Side-chain substitutions in a nanobody designed against AiiA_2

The nanobody covers a patch of helices and adjoining loops on the protein AiiA_2, where hydrophobic side chains lie among arginines and glutamates. All structures and binding outcomes here come from a structure prediction model, and none is measured experimentally.

Target sequence: MTWEVFALRYGERSGRTRADSFIFDDDHAAPHDIDYFMWLLRRGDETILVDTGYDDAEAARRGRPILLPPQNALAPFGLTPEGIDTLICTHLHYDHAGGLHLFPNARIHLQAAEMAYATGPCMCHDTLRMPFTADHVCEAVRRLYSGQVVFHDGDAQIADGVTVHRIGGHSRGLQAVRVRTEAGWLVLASDATHFYENYLAEKPFPIVADVAEMLDGFGKLRRLASRPELIVPGHDPLVRRLFPRVEGTAEAWRLDRGPTGDLPDHR

Starting nanobody: EVKLVESGGGLVQPGGSLRLSCAASGSIGIMYFMGWYRQTPGKQRDLVADISRSGTTTYGDSVKGRFTISRDNTKNTVYLQMNSLKPEDTAVYYCYGLLSITKSYWGQGTQVTVSS

This is the structural model for those sequences.
């Protein structure tokens, strides 16, 4: 049996330029918007949530309003935050781990390297610490002491047809999620590639722990997916044009049948 | 109207070599990636190798060190040199090219058989 996969858009930011998205770009002043997603995997009565977004406190702290709270994102699927039993956390940055406390019953799948990074001496550097929020990292630690964290070291199977793979680069323990779907092996890249253009043009995102590892990670994504079109970036608004919206929802897109939209090809 | 035309497959003994080539026809720009996937019966297609228009290569783990990919951007042509072939390399090899986020193209496949 294959999995259904949904992108759940919970936020967005405008007022950004290409300088915020690419380290080596000639048109760095041009506008470049970003979306914020989490993802839902479903197979029969099995569900797995991937990432948690950020909560109201973090939204206020950073000035980044939430378009869709988790309870409203999950409700069309008949789910509540309390009913989520399995959660994959791709990495511990604020926009992926900022809602962990909202899912009190979940077993959390996390790379050991990510916890080590987020609690280690690299965080003495403001540049590396900036995308983290201490309360979120502390929540992950509390969940570990409650017996709710499952650590992985590189590649691991989470369920039949769902695997995680350490990519690193963006953060030391960033992991991608590989899902067996009707369309083939789909890869939720998260921040291994924020945008399609990051991996297509081989231009890393500026928030990065290891540039070489991020660049090598683009190749690993291609090895993991059945074909390049099944690599889904973590933050690209183009996902909303390339995949069909889920009927009856405002901010959910269906990924498991592959992209169905087209873009003009004039570049 | 864009077509990928493969050549170079066939039967070879273990330890032998083959060279695959694939040319894109039609009026198109330079593809972001060109490369090769392979498929054995009952399995999904797996990446063998690809190469970006800037020359960055990616290899599947089972072929690394034995296969070499290269491309000619002016001809939209990709080449795969396959050395030290093993029976496990027996598969249908498909050329692919990625022109844009939503536009990819596949060849019809060429059989490679590694057998005594």

Numbering is sequential along each chain and follows no antibody scheme. Residues up to 116 named here are the binder's, and higher numbers are the target's. Each mutant is built on, and compared with, the best design so far, called the parent sequence.

Y32L replaces a CDR1 tyrosine that rests against the target's helical Leu200. Owing to this substitution, the modelled complex weakens. Leucine still reaches Leu200, but the binder's Asp50 no longer packs against Arg222. A broad ring may seat the loop better than a branched chain does.

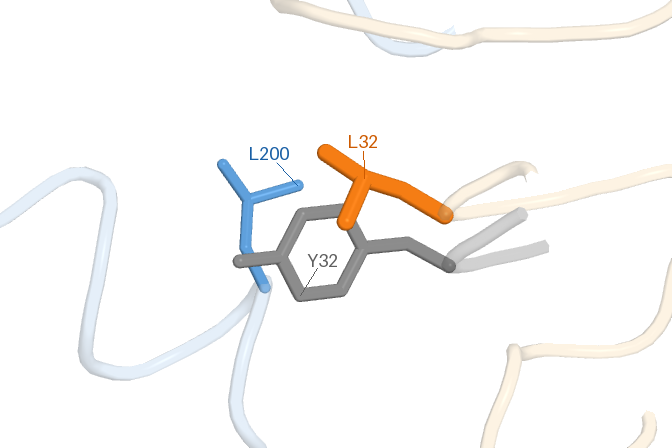
Y32L beside target Leu200, with the old side chain gray, the new one orange and target residues blue. Dashes in these pictures mark polar contacts in a single prediction; some don't hold up in repeat predictions, and the text doesn't count them.

F33Q/T56S changes Phe33 in CDR1, which contacts the target's Tyr199, Leu200 and Arg222, and Thr56 in CDR2, which hydrogen-bonds to Glu202. Against the parent sequence, predicted binding is far weaker. The model finds no reliable placement for the binder. A polar amide may suit the space left by the ring poorly, though the serine could also contribute.

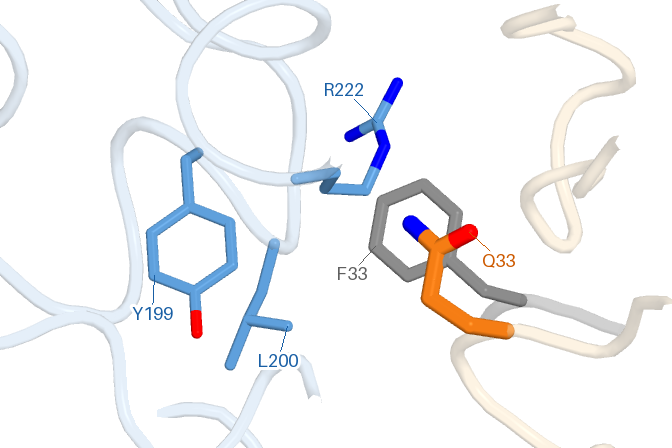
F33Q with target Tyr199, Leu200 and Arg222.

D50F/L99A removes a CDR2 aspartate that forms a salt bridge with the target's Arg222 and shortens a CDR3 leucine that has no lasting target contact. The model estimates that the pair diminishes binding. Phe50 lies against Arg222 and Pro228, and framework Tyr37 gains contacts with Ser226 and Arg227. The added packing probably fails to repay the lost charge pairing, although the alanine is not tested separately.

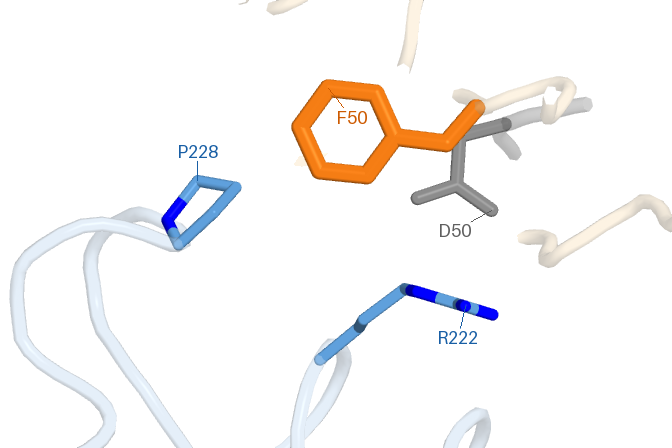
D50F with target Arg222 and Pro228.

F33I/T58N again replaces the ring that meets Tyr199, Leu200 and Arg222, along with a CDR2 threonine that lies against the target's Gly219 and Arg223 and hydrogen-bonds to Arg222. Predicted binding improves, and this mutant becomes the parent sequence. Ile33 contacts Arg222 and Pro228, while the binder's Ile101 now reaches Glu229. Asn58 keeps the threonine's packing but bonds instead to Arg223 and the Gly219 backbone. An amide both donates and accepts hydrogen bonds, which plausibly suits this helix, but either substitution could account for the gain.

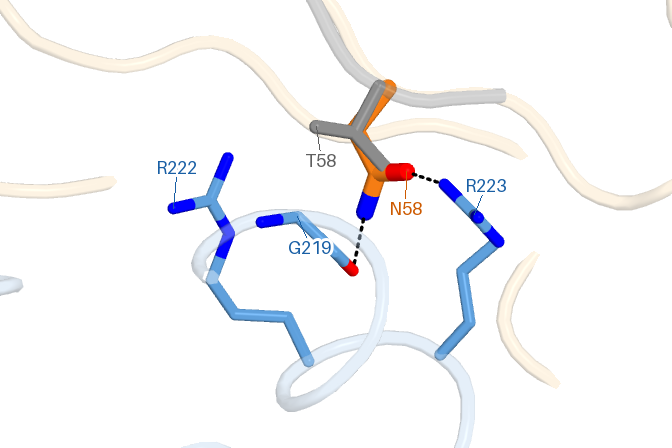
T58N with target Gly219, Arg222 and Arg223.

T56S/T102S takes a methyl group from both Thr56, a partner of the target's Glu202, and CDR3 Thr102, which rests on Asp262. Binding-wise, this mutant is predicted to be impaired. Ser56 only grazes Glu202 and Arg222, and Ser102 makes faint contact with Leu242 and the stretch from Gly261 to Leu263. The methyl groups may help hold one or both side chains in position.

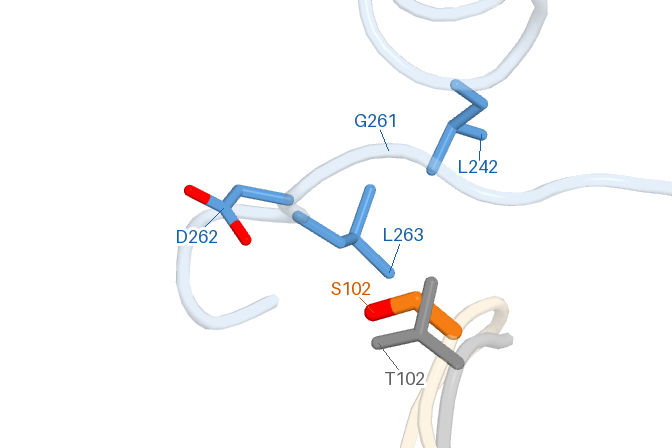
T102S with target Leu242, Gly261, Asp262 and Leu263.

Y32V/S104N alters Tyr32, which in this parent touches the target's Leu200 and bonds to the His266 backbone, and CDR3 Ser104, which bonds to Glu229. With these substitutions, the computed complex weakens. Asn104 preserves the bond to Glu229, and Val32 keeps Leu200 but cannot bond to His266. New contacts from the binder's Thr102 to Gly261 and Trp106 to Arg227 evidently do not compensate. Loss of the tyrosine is the likelier cause, given Y32L.

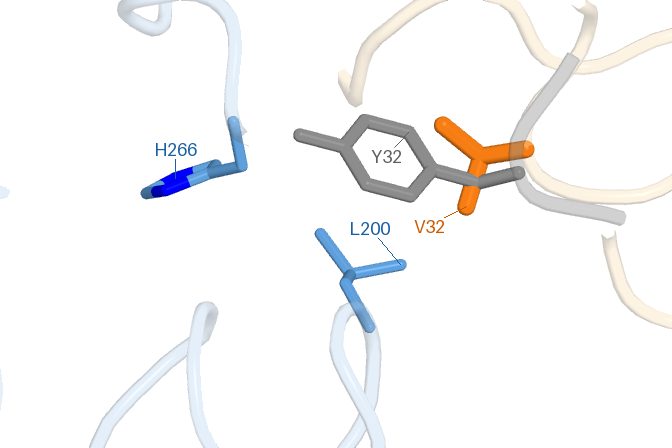
Y32V with target Leu200 and His266.

I33L/N58T exchanges the isoleucine lying on the target's Arg222 and Pro228 for its isomer, and reverts the asparagine bonded to Gly219 and Arg223. Relative to the parent sequence, expected binding is weaker. Leu33 has the same partners as isoleucine, whereas Thr58 returns to bonding with Arg222. This points toward the asparagine's bonds as useful, without excluding an effect of shape at position 33.

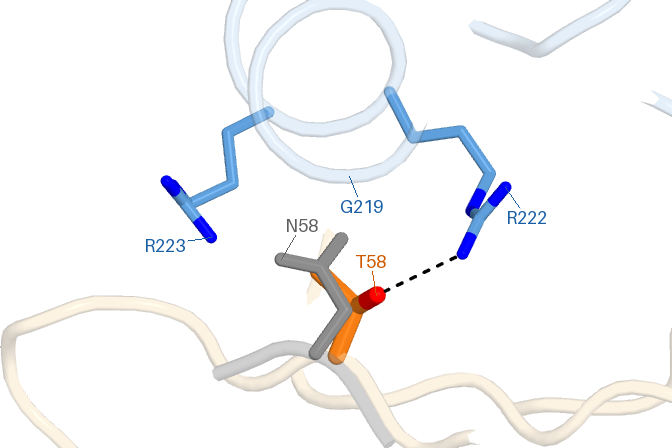
N58T with target Gly219, Arg222 and Arg223.

L98I moves the branch point of a CDR3 leucine that only brushes the target's Leu200, Pro228 and Glu229. The model estimates that this diminishes binding. Ile98 packs against Leu200 and Pro228, but the binder shifts. Its Tyr32 and Tyr37 gain contacts, while Ile33 leaves Pro228, Ile101 leaves Glu229, and Tyr96 loses its hydrogen bond to Glu229. Branching near the backbone seems to tighten local contact at the expense of the neighbors.

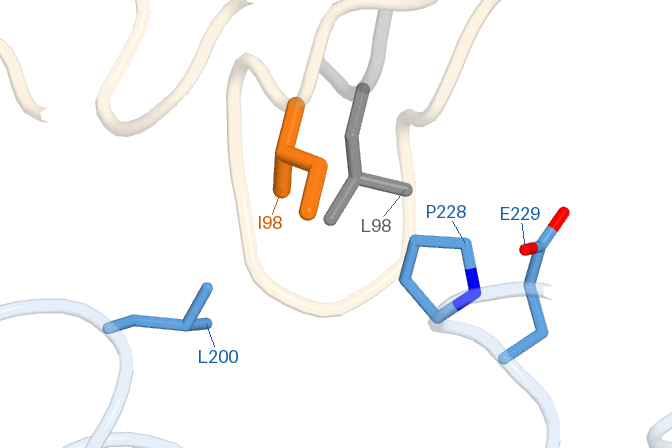
L98I with target Leu200, Pro228 and Glu229.

N58D/L98F puts a charge in place of the amide bonded to the target's Gly219 and Arg223, and a ring in place of the lightly engaged Leu98. Predicted binding deteriorates sharply, and no dependable arrangement of the complex emerges. Aspartate might seem suited to the nearby arginines, but it cannot donate a hydrogen bond to a backbone carbonyl. Phenylalanine may also be too bulky, and the two effects cannot be separated.

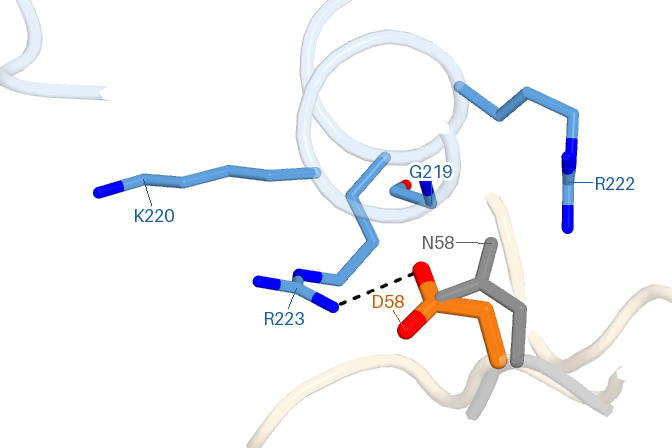
N58D with target Gly219, Lys220, Arg222 and Arg223.

Y59F removes the hydroxyl from a CDR2 tyrosine that scarcely meets the target's Arg223. Predicted binding is essentially unchanged, and the parent sequence is retained. Phenylalanine makes the same marginal contact, so the hydroxyl appears to contribute little.

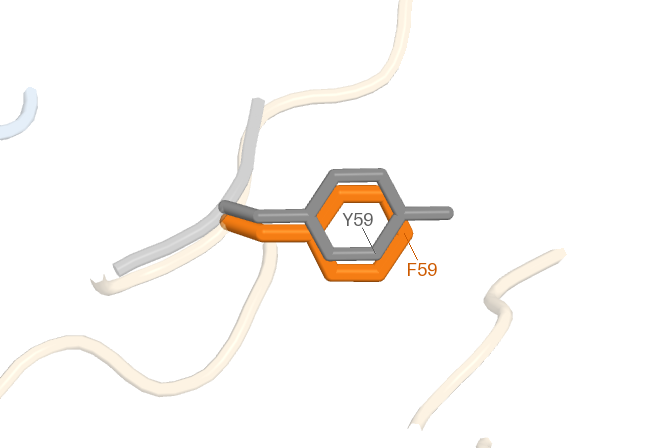
Y59F, with no target residue close enough to be drawn.

S52R lengthens a CDR2 serine that hydrogen-bonds to the target's Glu202. Owing to this substitution, the modelled complex weakens greatly. Arg52 forms a salt bridge with Glu202 and bonds to the backbone of Tyr199 and Leu200, but it brings positive charge close to the target's Arg222. The binder's Thr56 also loses its bond to Glu202, and Ile33 and Ile101 lose Pro228 and Glu229, respectively. Crowding and repulsion probably outweigh the new bonds.

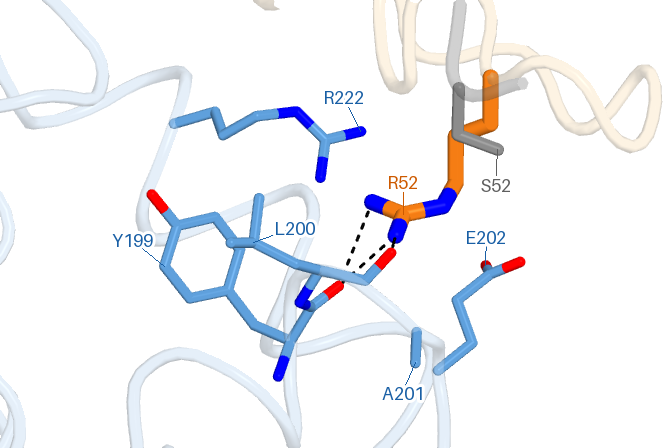
S52R with target Tyr199, Leu200, Ala201, Glu202 and Arg222.

G29S adds a side chain at a CDR1 position with no persistent target contact. Compared with the parent sequence, predicted binding is stronger, and the substitution is carried forward. Ser29 also stays clear of the target, but the binder's Tyr96 now packs against Glu229 and Thr102 against Gly261. Serine may restrain the loop, although no direct contact explains the gain.

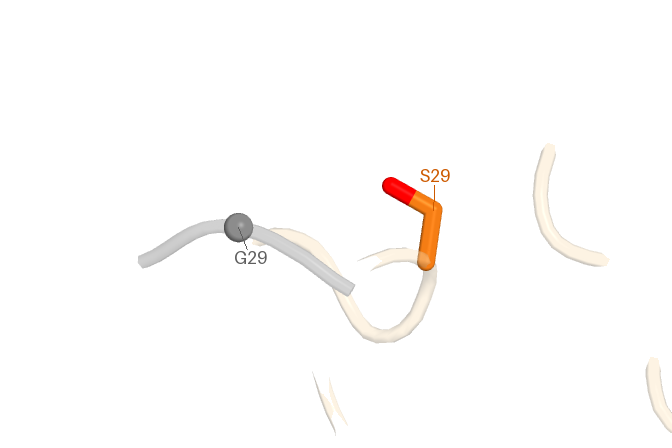
G29S, with the old binder laid onto the new pose and no target residue near enough to be drawn.

S52H/L98V replaces the serine bonded to the target's Glu202 and the leucine that now rests on Pro228 and Glu229. The model estimates that the pair greatly diminishes binding. His52 bonds to the Leu200 backbone and merely packs against Glu202, while Val98 keeps only Pro228. The binder's Tyr37 and Gln44 gain contacts, but Ile33 leaves Pro228 and Tyr96 loses Glu229. These losses echo S52R and L98I, so both bulk at 52 and early branching at 98 are plausible causes.

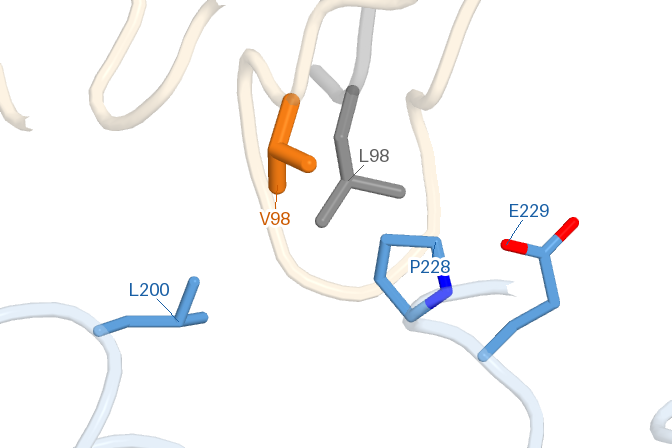
L98V with target Leu200, Pro228 and Glu229.

Y32G deletes the CDR1 side chain that lies on the target's Leu200. Computed binding deteriorates. Glycine makes no steady contact, and the binder's Tyr96 stops packing against Glu229. Together with the leucine and valine mutants, this suggests that smaller residues cannot supply what the tyrosine does.

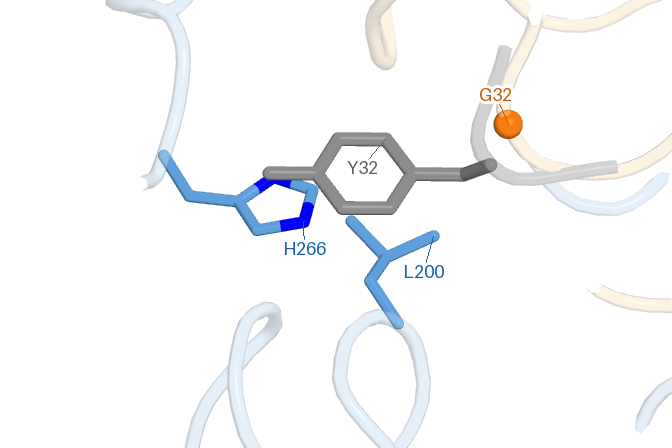
Y32G with target Leu200 and His266.

S52T/L99E adds a methyl group to the serine bonded to the target's Glu202 and places a charge at CDR3 position 99, which lacks stable target contact. Binding-wise, this mutant is predicted to be improved, and both substitutions are kept. Thr52 retains the hydrogen bond and adds packing against Glu202, apparently without the crowding caused by arginine or histidine. Glu99 remains off the interface, so the threonine offers the more direct explanation, though neither is tested alone.

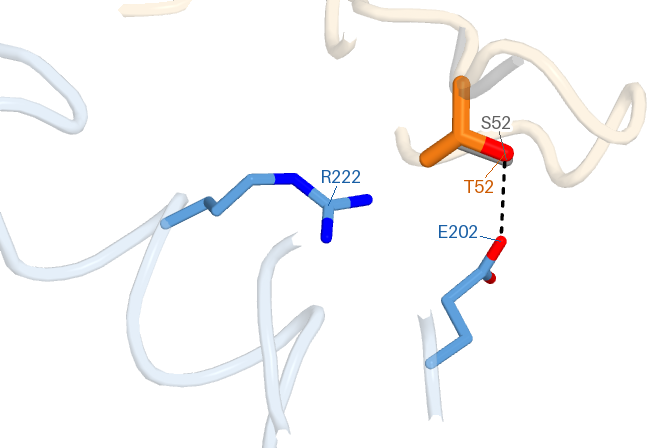
S52T with target Glu202 and Arg222.

The best design overall is G29S/F33I/S52T/T58N/L99E. Its predicted binding is far better than that of the starting nanobody, and its interface is modelled with confidence.

Final nanobody: EVKLVESGGGLVQPGGSLRLSCAASGSISIMYIMGWYRQTPGKQRDLVADITRSGTTNYGDSVKGRFTISRDNTKNTVYLQMNSLKPEDTAVYYCYGLESITKSYWGQGTQVTVSS

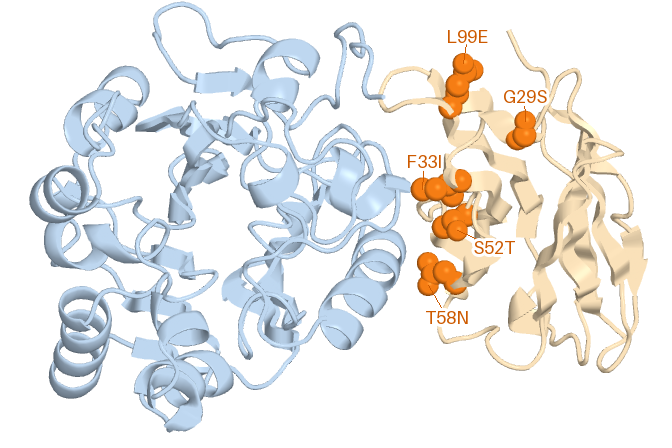
The final complex, with the target pale blue, the binder pale orange and side chains that differ from the start as orange spheres.

The predictions favor a binder that meets the target's Glu202 with small hydroxyl side chains (Thr52, Ser54 and Thr56), pairs Arg222 with a carboxylate (Asp50), and offers Gly219 and Arg223 a neutral amide (Asn58). They favor tyrosine at 32 over Leu200, a hydrophobic residue such as isoleucine at 33 against Arg222 and Pro228, leucine at 98, and serine over glycine at 29. In the final model, the binder's Tyr96 and Ser104 bond to Glu229, Ile101 packs among Tyr196, Leu200 and Leu242, and framework Tyr37, Leu47 and Trp106 cover the arginines, although of these only Ser104 is ever substituted.

The predictions disfavor smaller residues at 32, a large positive side chain at 52 and isoleucine at 98. Evidence from paired substitutions also argues, less firmly, against glutamine at 33, phenylalanine at 50, histidine at 52, serine at 56 or 102, aspartate at 58, and valine or phenylalanine at 98. On this surface, a new contact tends to be unfavorable in the model when it costs the contacts around Glu202, Pro228 and Glu229.